Minibinder mutants against Death-on-curing protein

The target is Death-on-curing protein from Actinomycetes.

Target sequence: MTEYLDRDDVLVAGAAGVGVEFRVADYGLLDAAVARPQATAFGVDAYPDLFTKAAALLQFLVRNHALVDGNKRTAWAAAWTFLYLNGVELDPDVDVDDAENFINSVVTEGDSQLSELAPELRAFSSE

Starting binder sequence: MEKRRAILALLALLAAPFSDAQREADDDDDGDDKEAKREVFKKFNNALIKVQKKLKEREEKNEELSDDEKEKAEGIIEYILKKKHTDYRSR

Here is the predicted structure of the unmutated complex.
């Protein structure tokens, strides 16, 4: 069974990435991001794969500016916290430049599809 | 204890050391700003790996966070969650 983050989980993850001065600009956008991995279409899970769910959360947080600052770091933290909760580990040898380039690409590519982001996110896992 | 609570506690303990390092997160961007943000991101990745390692050790040994760690984490979590955030979505 998939375990999901709630608003409080994402707030703590964001504070871990940004610091205790972490600030929310729009709680409605934050709640929308939080709900994204659980989305359904006609009673069917819209994102059945864990990495697609994590990518959906990450993409929404990066693009929709729910936060005053630190949207990229919060998106990364929330995605990997979600993945950790579900048994997926970040590769301890992750290349920081590759991770930063990935996050920046999510910001700049308006039509990035989750089918493309999910395998890129998976590539950072230790599996 | 729930795996979620353990993750949140460890993330909260991570957040406390970063509070001073985050003061320069503004939009007046220059070359030094980019390097500072990259270093923060690098430190954050390394800290996530540390959290992951602690979670694995805890699960393997059925160990819990110390009482001091739990108390500190709970205080930080309370601060984060009770801190008044700006909410102008209706503006």
């Amino acid at each position: 069974m998939t375990e999901y983050l709630d608003r409080d989980d994402v707030l703590v993850a964001g504070a871990a990435g940004v610091g205790v001065e972490f600030r929310v600009a729009d709680y409605g956008l934050l709640d929308a991001a939080v709900a994204r991995p659980q989305a359904t279409a006609f009673g069917v899970d819209a994102y059945p794969d864990l990495f697609t769910k994590a990518a959906a959360l990450l993409q929404f947080l990066v693009r929709n500016h729910a936060l005053v600052d630190g949207n990229k770091r919060t998106a990364w933290a929330a995605a990997w916290t979600f993945l950790y909760l579900n048994g997926v580990e970040l590769d301890p040898d992750v290349d920081v430049d590759d991770a930063e380039n990935f996050i920046n690409s999510v910001v700049t590519e308006g039509d990035s599809q989750l089918s493309e982001l999910a395998p890129e996110l998976r590539a950072f896992s230790s599996e | 204890m729930e795996k979620r609570r353990a993750i949140l506690a460890l993330l909260a303990l991570l957040a406390a050391p970063f509070s001073d390092a985050q003061r320069e997160a503004d939009d007046d961007d220059d070359g030094d700003d980019k390097e500072a943000k990259r270093e923060v991101f690098k430190k954050f990745n390394n800290a996530l790996i540390k959290v992951q390692k602690k979670l694995k050790e805890r699960e393997e040994k059925n160990e819990e966070l110390s009482d001091d760690e739990k108390e500190k984490a709970e205080g930080i979590i309370e601060y984060i969650l009770k801190k008044k955030h700006t909410d102008y979505r209706s503006r």

All structures and binding outcomes here are computational predictions, and none has been measured.

The first mutant is Gln22Met+Ile80Glu. Predicted verdict: a greatly impaired binder, so the starting design remains the current lead. In that design, binder Gln22 rests on target Val18 and hydrogen-bonds to Arg73, while Ile80, in the binder's third helix, lies against target Val12 and Ala15. The mutant cannot be placed reliably on the target. Putting a charge on a nonpolar patch is a plausible cause, but the two mutations cannot be separated.

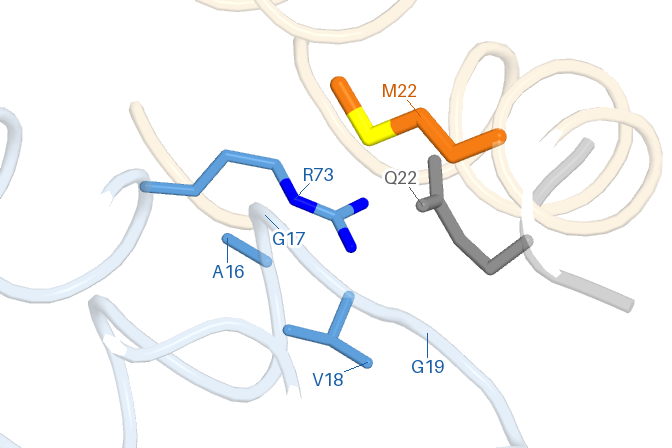
Gln22Met near target Val18 and Arg73, with the old side chain in gray, the new one in orange and target residues in blue. Dashes in these pictures mark polar contacts in a single prediction; the text counts only contacts that most of the models share.

Against the target, Phe18Met+Asn45His is predicted to perform far better than the current lead, and replaces it. In the first helix, Phe18 has no consistent partner, whereas Met18 reaches target Gly19. In the second, His45 keeps the hydrogen bond that Asn45 makes to target Trp76 and adds packing against Trp76, Leu90 and Val96. A ring that can both hydrogen-bond and cover nonpolar surface seems well suited here, though either mutation could account for the gain.

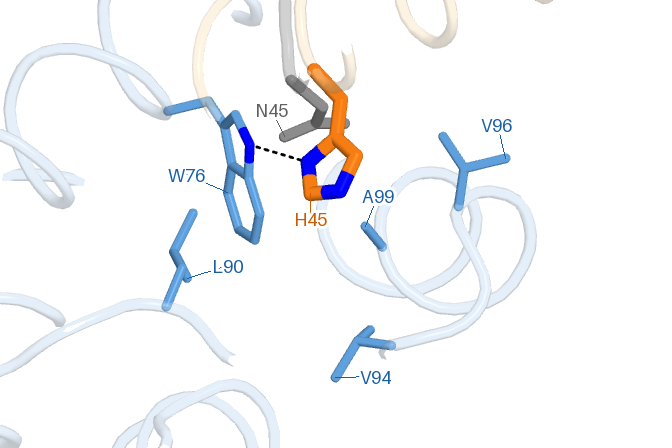
Asn45His among target Trp76, Leu90 and Val96.

The takeaway for Gln22Ile is that predicted binding improves, and this mutant becomes the current lead. Binder Gln22 no longer holds a stable contact in the preceding design, while Ile22 settles against target Val18, a natural hydrophobic pairing. Binder Asp26 and Asp27 also lose their proximity to target Asp69, which may ease repulsion, although Asp27 gives up a salt bridge to Arg73.

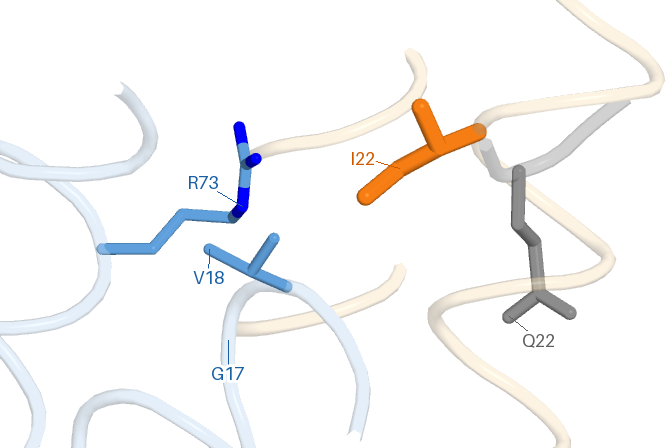
Gln22Ile beside target Gly17, Val18 and Arg73.

Next is Leu11Phe. Predicted verdict: a much weaker binder, which is not kept. Leu11, in the binder's first helix, sits on target Ala16, and the phenyl ring touches Ala13 as well. However, the salt bridges from binder Arg4 to target Glu3 and from binder Lys42 to target Asp97 disappear, while Arg4 pairs with Asp6. The ring may be too bulky for this spot, shifting the binder's seating.

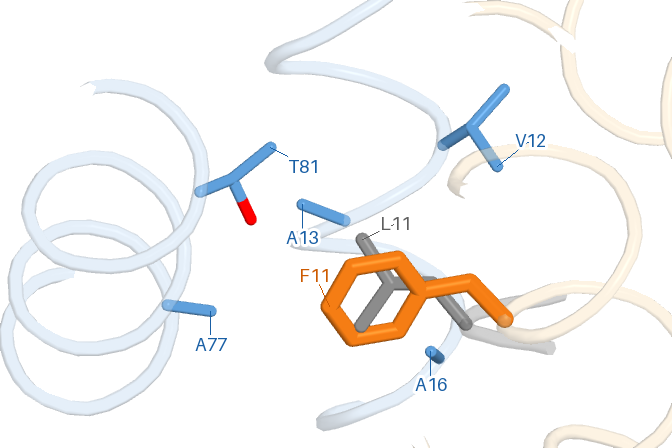
Leu11Phe near target Ala13 and Ala16.

Leu11Phe+Ala36Ile is predicted to perform far worse than the current lead. Binder Phe11 touches only target Ala16, as leucine does, and binder position 36 has no lasting contact as either alanine or isoleucine. Binder Leu14 and Ala15 lose their hold on target Ala16 and Gly19, respectively. Leu11Phe alone is enough for a large drop, so this says little about Ile36.

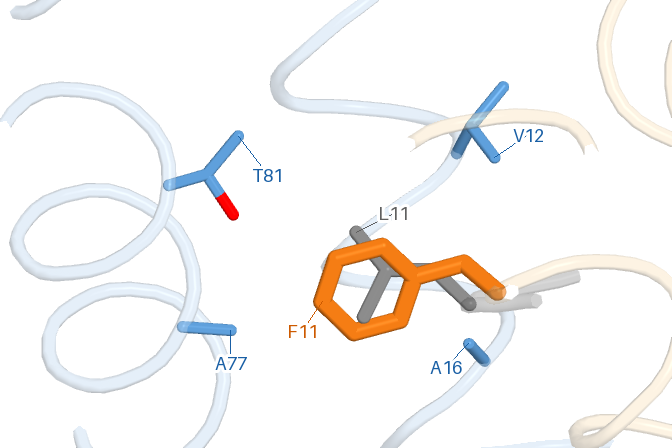
Leu11Phe in the mutant that also carries Ala36Ile, near target Val12 and Ala16.

For Leu11Phe+Ile49Leu, predicted binding deteriorates sharply. In the second helix, Leu49 covers the same target residues as Ile49, Leu90 and Pro92. Phe11 again reaches target Ala13 and Ala16, while binder Arg4 and Ile7 lose their packing on target Leu85 and Tyr84, respectively. The conservative swap at 49 does not rescue the phenylalanine, and neither mutation is kept.

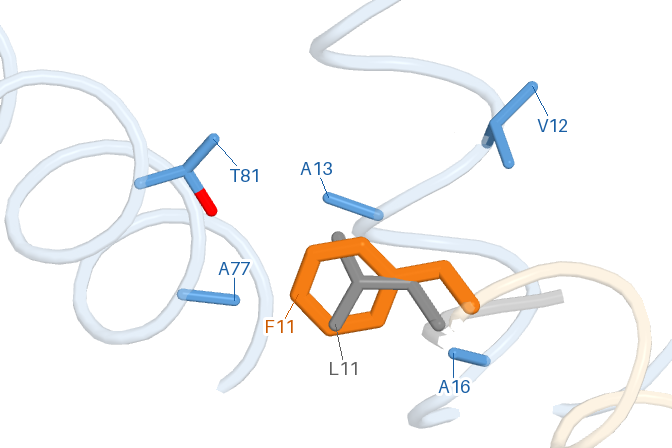
Leu11Phe in the mutant that also carries Ile49Leu, near target Ala13 and Ala16.

The predicted verdict on Arg4Thr is a severely impaired binder. Near the start of the first helix, Arg4 forms salt bridges with target Glu3 and Asp9, hydrogen-bonds to the Tyr4 backbone and leans on Leu85. Threonine touches Asp9 and Leu85 but makes none of those polar bonds. This acidic corner appears to need a long, positive side chain, and Arg4 stays.

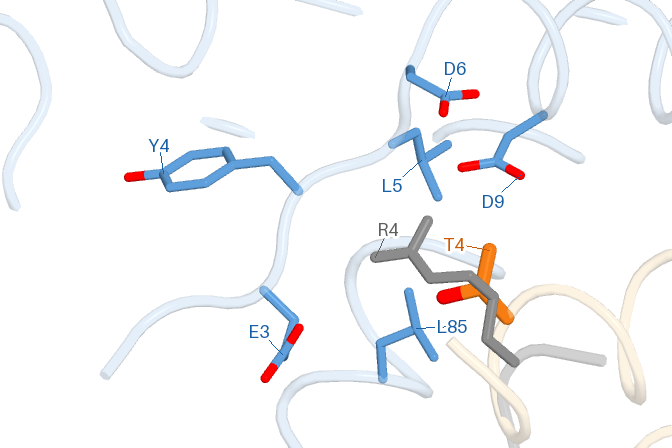
Arg4Thr with target Glu3, Tyr4, Asp9 and Leu85.

Against the target, Ala12Ile is expected to do much worse than the current lead. Binder Ala12 only grazes target Val12, and isoleucine makes fuller contact. Yet binder Arg4 loses its bonds to target Glu3 and Tyr4, and binder Lys3 loses its hydrogen bond to the target Tyr84 backbone. The branched side chain may wedge the first helix away from these anchors.

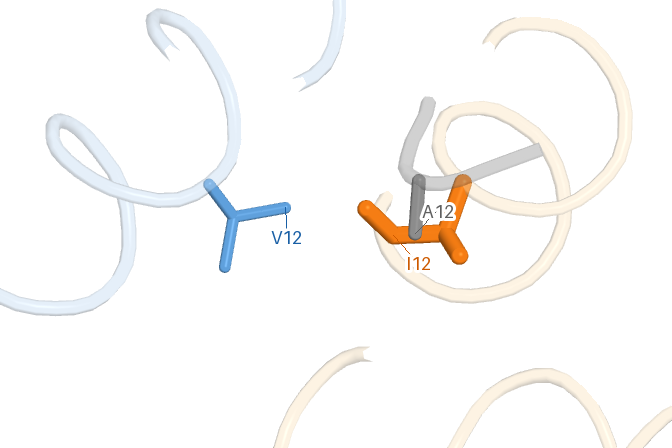
Ala12Ile facing target Val12.

With Ala47Met, predicted binding falls steeply. Ala47, in the second helix, has no regular target partner, and methionine just brushes target Ala16. Meanwhile binder Leu14, Ala15 and Ile22 lose their respective contacts with target Ala16, Gly19 and Val18, although Ala15 picks up Ala16. The added bulk probably disturbs the neighboring first helix while offering little in return.

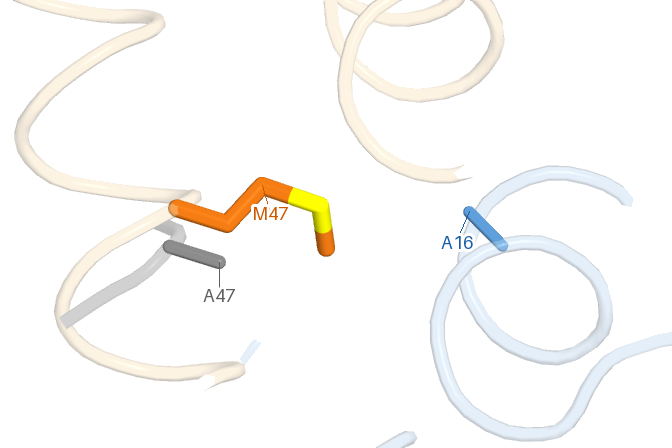
Ala47Met near target Ala16.

Next is Lys3Gln+Leu11Tyr. Predicted verdict: a much poorer binder, also set aside. Gln3 keeps the lysine's packing on target Tyr84 and Leu85 but not its hydrogen bond to the Tyr84 backbone. Tyr11 spreads beyond target Ala16 to Val12, Ala13 and Thr81, hydrogen-bonding to the last. Despite those extra contacts, the result fits the idea that aromatic rings are too large at 11, though Gln3 may share the blame.

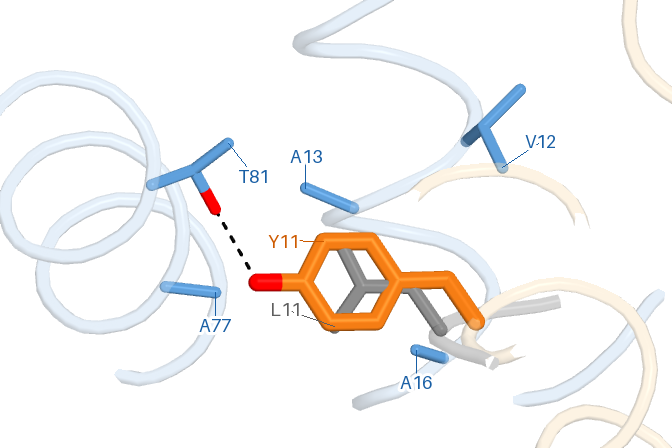
Leu11Tyr among target Val12, Ala13, Ala16 and Thr81.

Leu81Trp is predicted to perform on par with the current lead, which stays in place. In the third helix, Leu81 lies against target Asp8 and Leu11. Tryptophan keeps Asp8, adds a hydrogen bond to its backbone and trades Leu11 for Val12. This site seems to have room for a larger hydrophobic group without rewarding it.

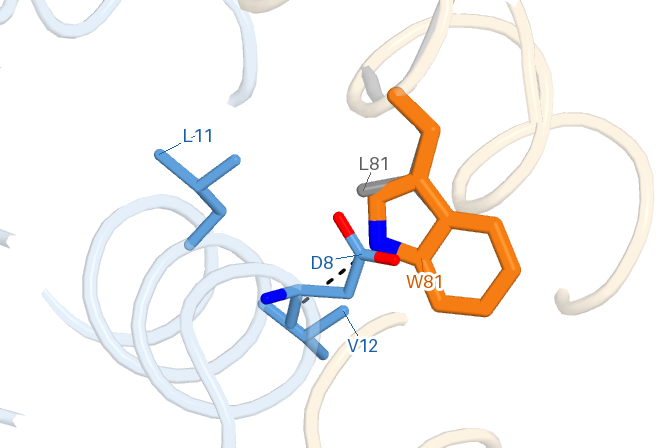
Leu81Trp with target Asp8, Leu11 and Val12.

For Gln52Phe, predicted binding holds steady, and the mutation is not adopted. Gln52, in the second helix, contacts target Tyr84, Glu89 and Leu90 and hydrogen-bonds to the Leu90 backbone. Phenylalanine gives up that bond and Glu89, but lies against Trp80, Tyr84 and Leu90. Aromatic packing may roughly repay the lost polar contact.

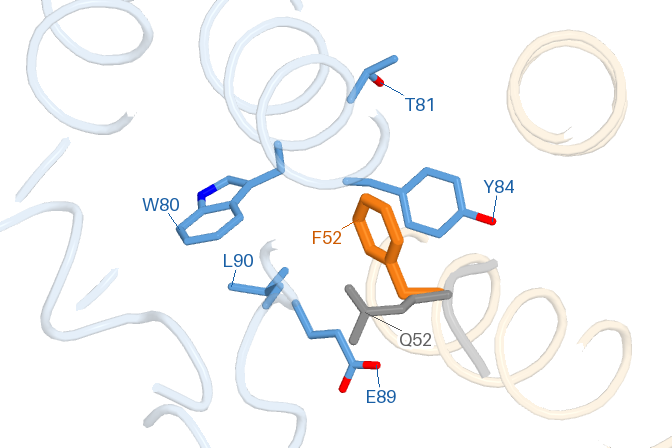
Gln52Phe with target Trp80, Tyr84, Glu89 and Leu90.

The predicted verdict on Tyr88Leu is an equivalent binder, leaving the current lead unchanged. Tyr88, near the binder's C-terminus, rests on target Tyr27, while leucine finds no stable partner. That ring contact apparently contributes little.

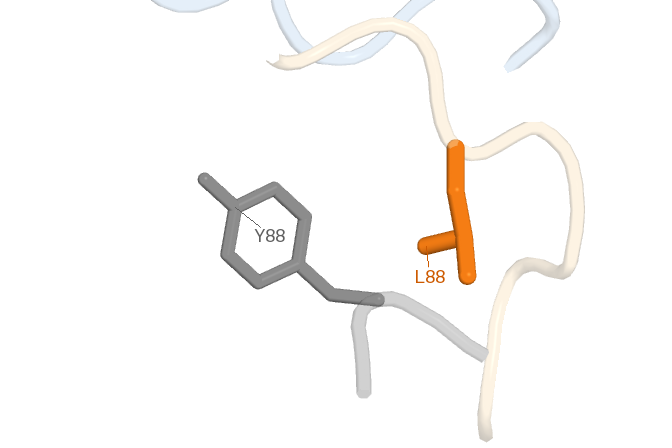
Tyr88Leu, with the old binder laid onto the new pose and no target residue close enough to draw.

Against the target, Lys56His+Tyr88Trp is expected to do about as well as the current lead, and is not carried forward. His56 replaces the lysine's salt bridge to target Glu89 with a hydrogen bond, and Trp88 rests on target Tyr27 as tyrosine does. Both keep their partners, which may explain why little changes.

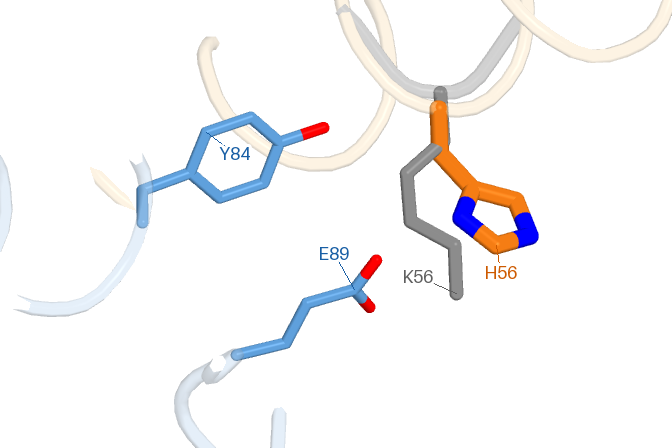
Lys56His near target Tyr84 and Glu89.

With Leu81Asp, predicted binding deteriorates. The leucine's packing on target Asp8 and Leu11 is gone, and a negative charge now sits close to Asp8. Binder Lys84 gains a salt bridge to Asp8, but this does not make up the loss. Since tryptophan is tolerated here, repulsion and lost nonpolar contact are the likely causes.

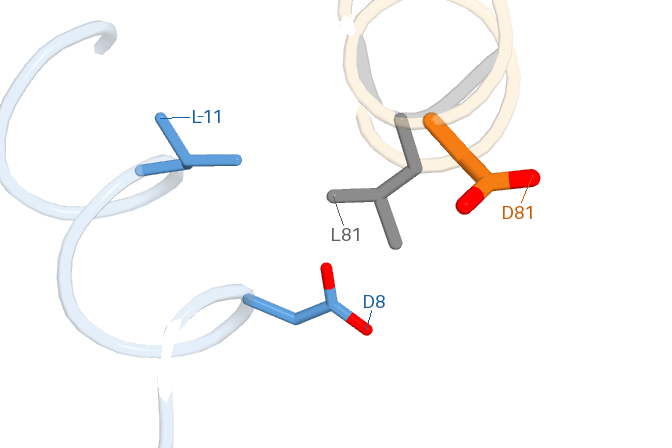
Leu81Asp beside target Asp8 and Leu11.

Next is Gln52Arg. Predicted verdict: an impaired binder, which is not kept. Arginine retains the hydrogen bond to the target Leu90 backbone, touches Pro92, and adds a salt bridge to Glu89 and a hydrogen bond to Ser126. However, it loses the packing on Tyr84 and Leu90 that glutamine and phenylalanine share, and binder Glu59 ends up near target Glu89. That packing may matter more than extra polar bonds.

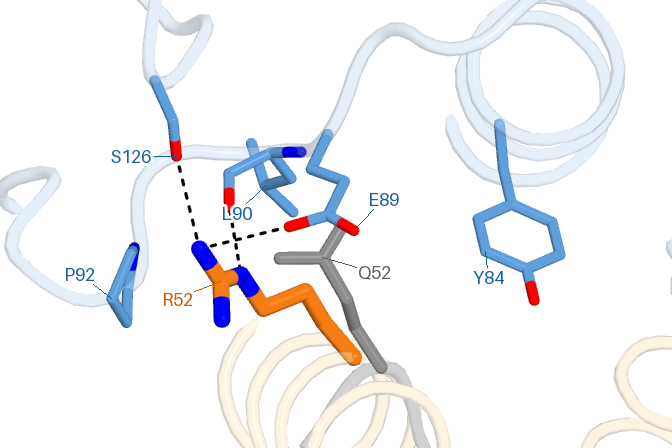
Gln52Arg with target Tyr84, Glu89, Leu90, Pro92 and Ser126.

The best design overall carries Phe18Met+Gln22Ile+Asn45His. It is predicted to bind far better than the starting design, with a confidently modelled interface.

Final binder sequence: MEKRRAILALLALLAAPMSDAIREADDDDDGDDKEAKREVFKKFHNALIKVQKKLKEREEKNEELSDDEKEKAEGIIEYILKKKHTDYRSR

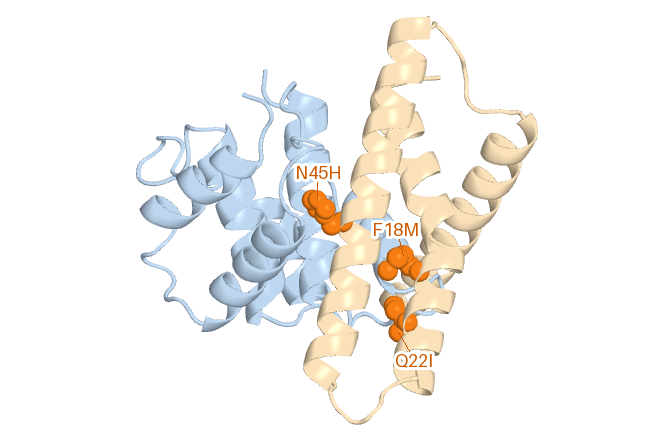
The final complex, with the target in pale blue, the binder in pale orange and the side chains that differ from the start as orange spheres.

For this target, the predictions favor a binder whose first helix fits closely along target Val12 to Gly19. That means leucine at binder position 11, small alanines at 12 and nearby 47, and isoleucine at 22 against target Val18. Binder Arg4 anchors this helix at target Glu3 and Asp9. Met18, which ends up on target Ala16, and His45, against target Trp76, Leu90 and Val96, are favored as a pair. Binder Phe41 and Phe44 also make broad nonpolar contact, centered on target Trp76 and Ala77, but remain untested.

Binder position 52 appears to need a side chain that covers target Tyr84 and Leu90, either glutamine or phenylalanine, and 81 accepts leucine or tryptophan. Positions 56 and 88 tolerate the changes tried. The predictions argue against aromatic rings at 11, added bulk at 12 or 47, a short neutral residue at 4, arginine at 52 and an acidic residue at 81 beside target Asp8.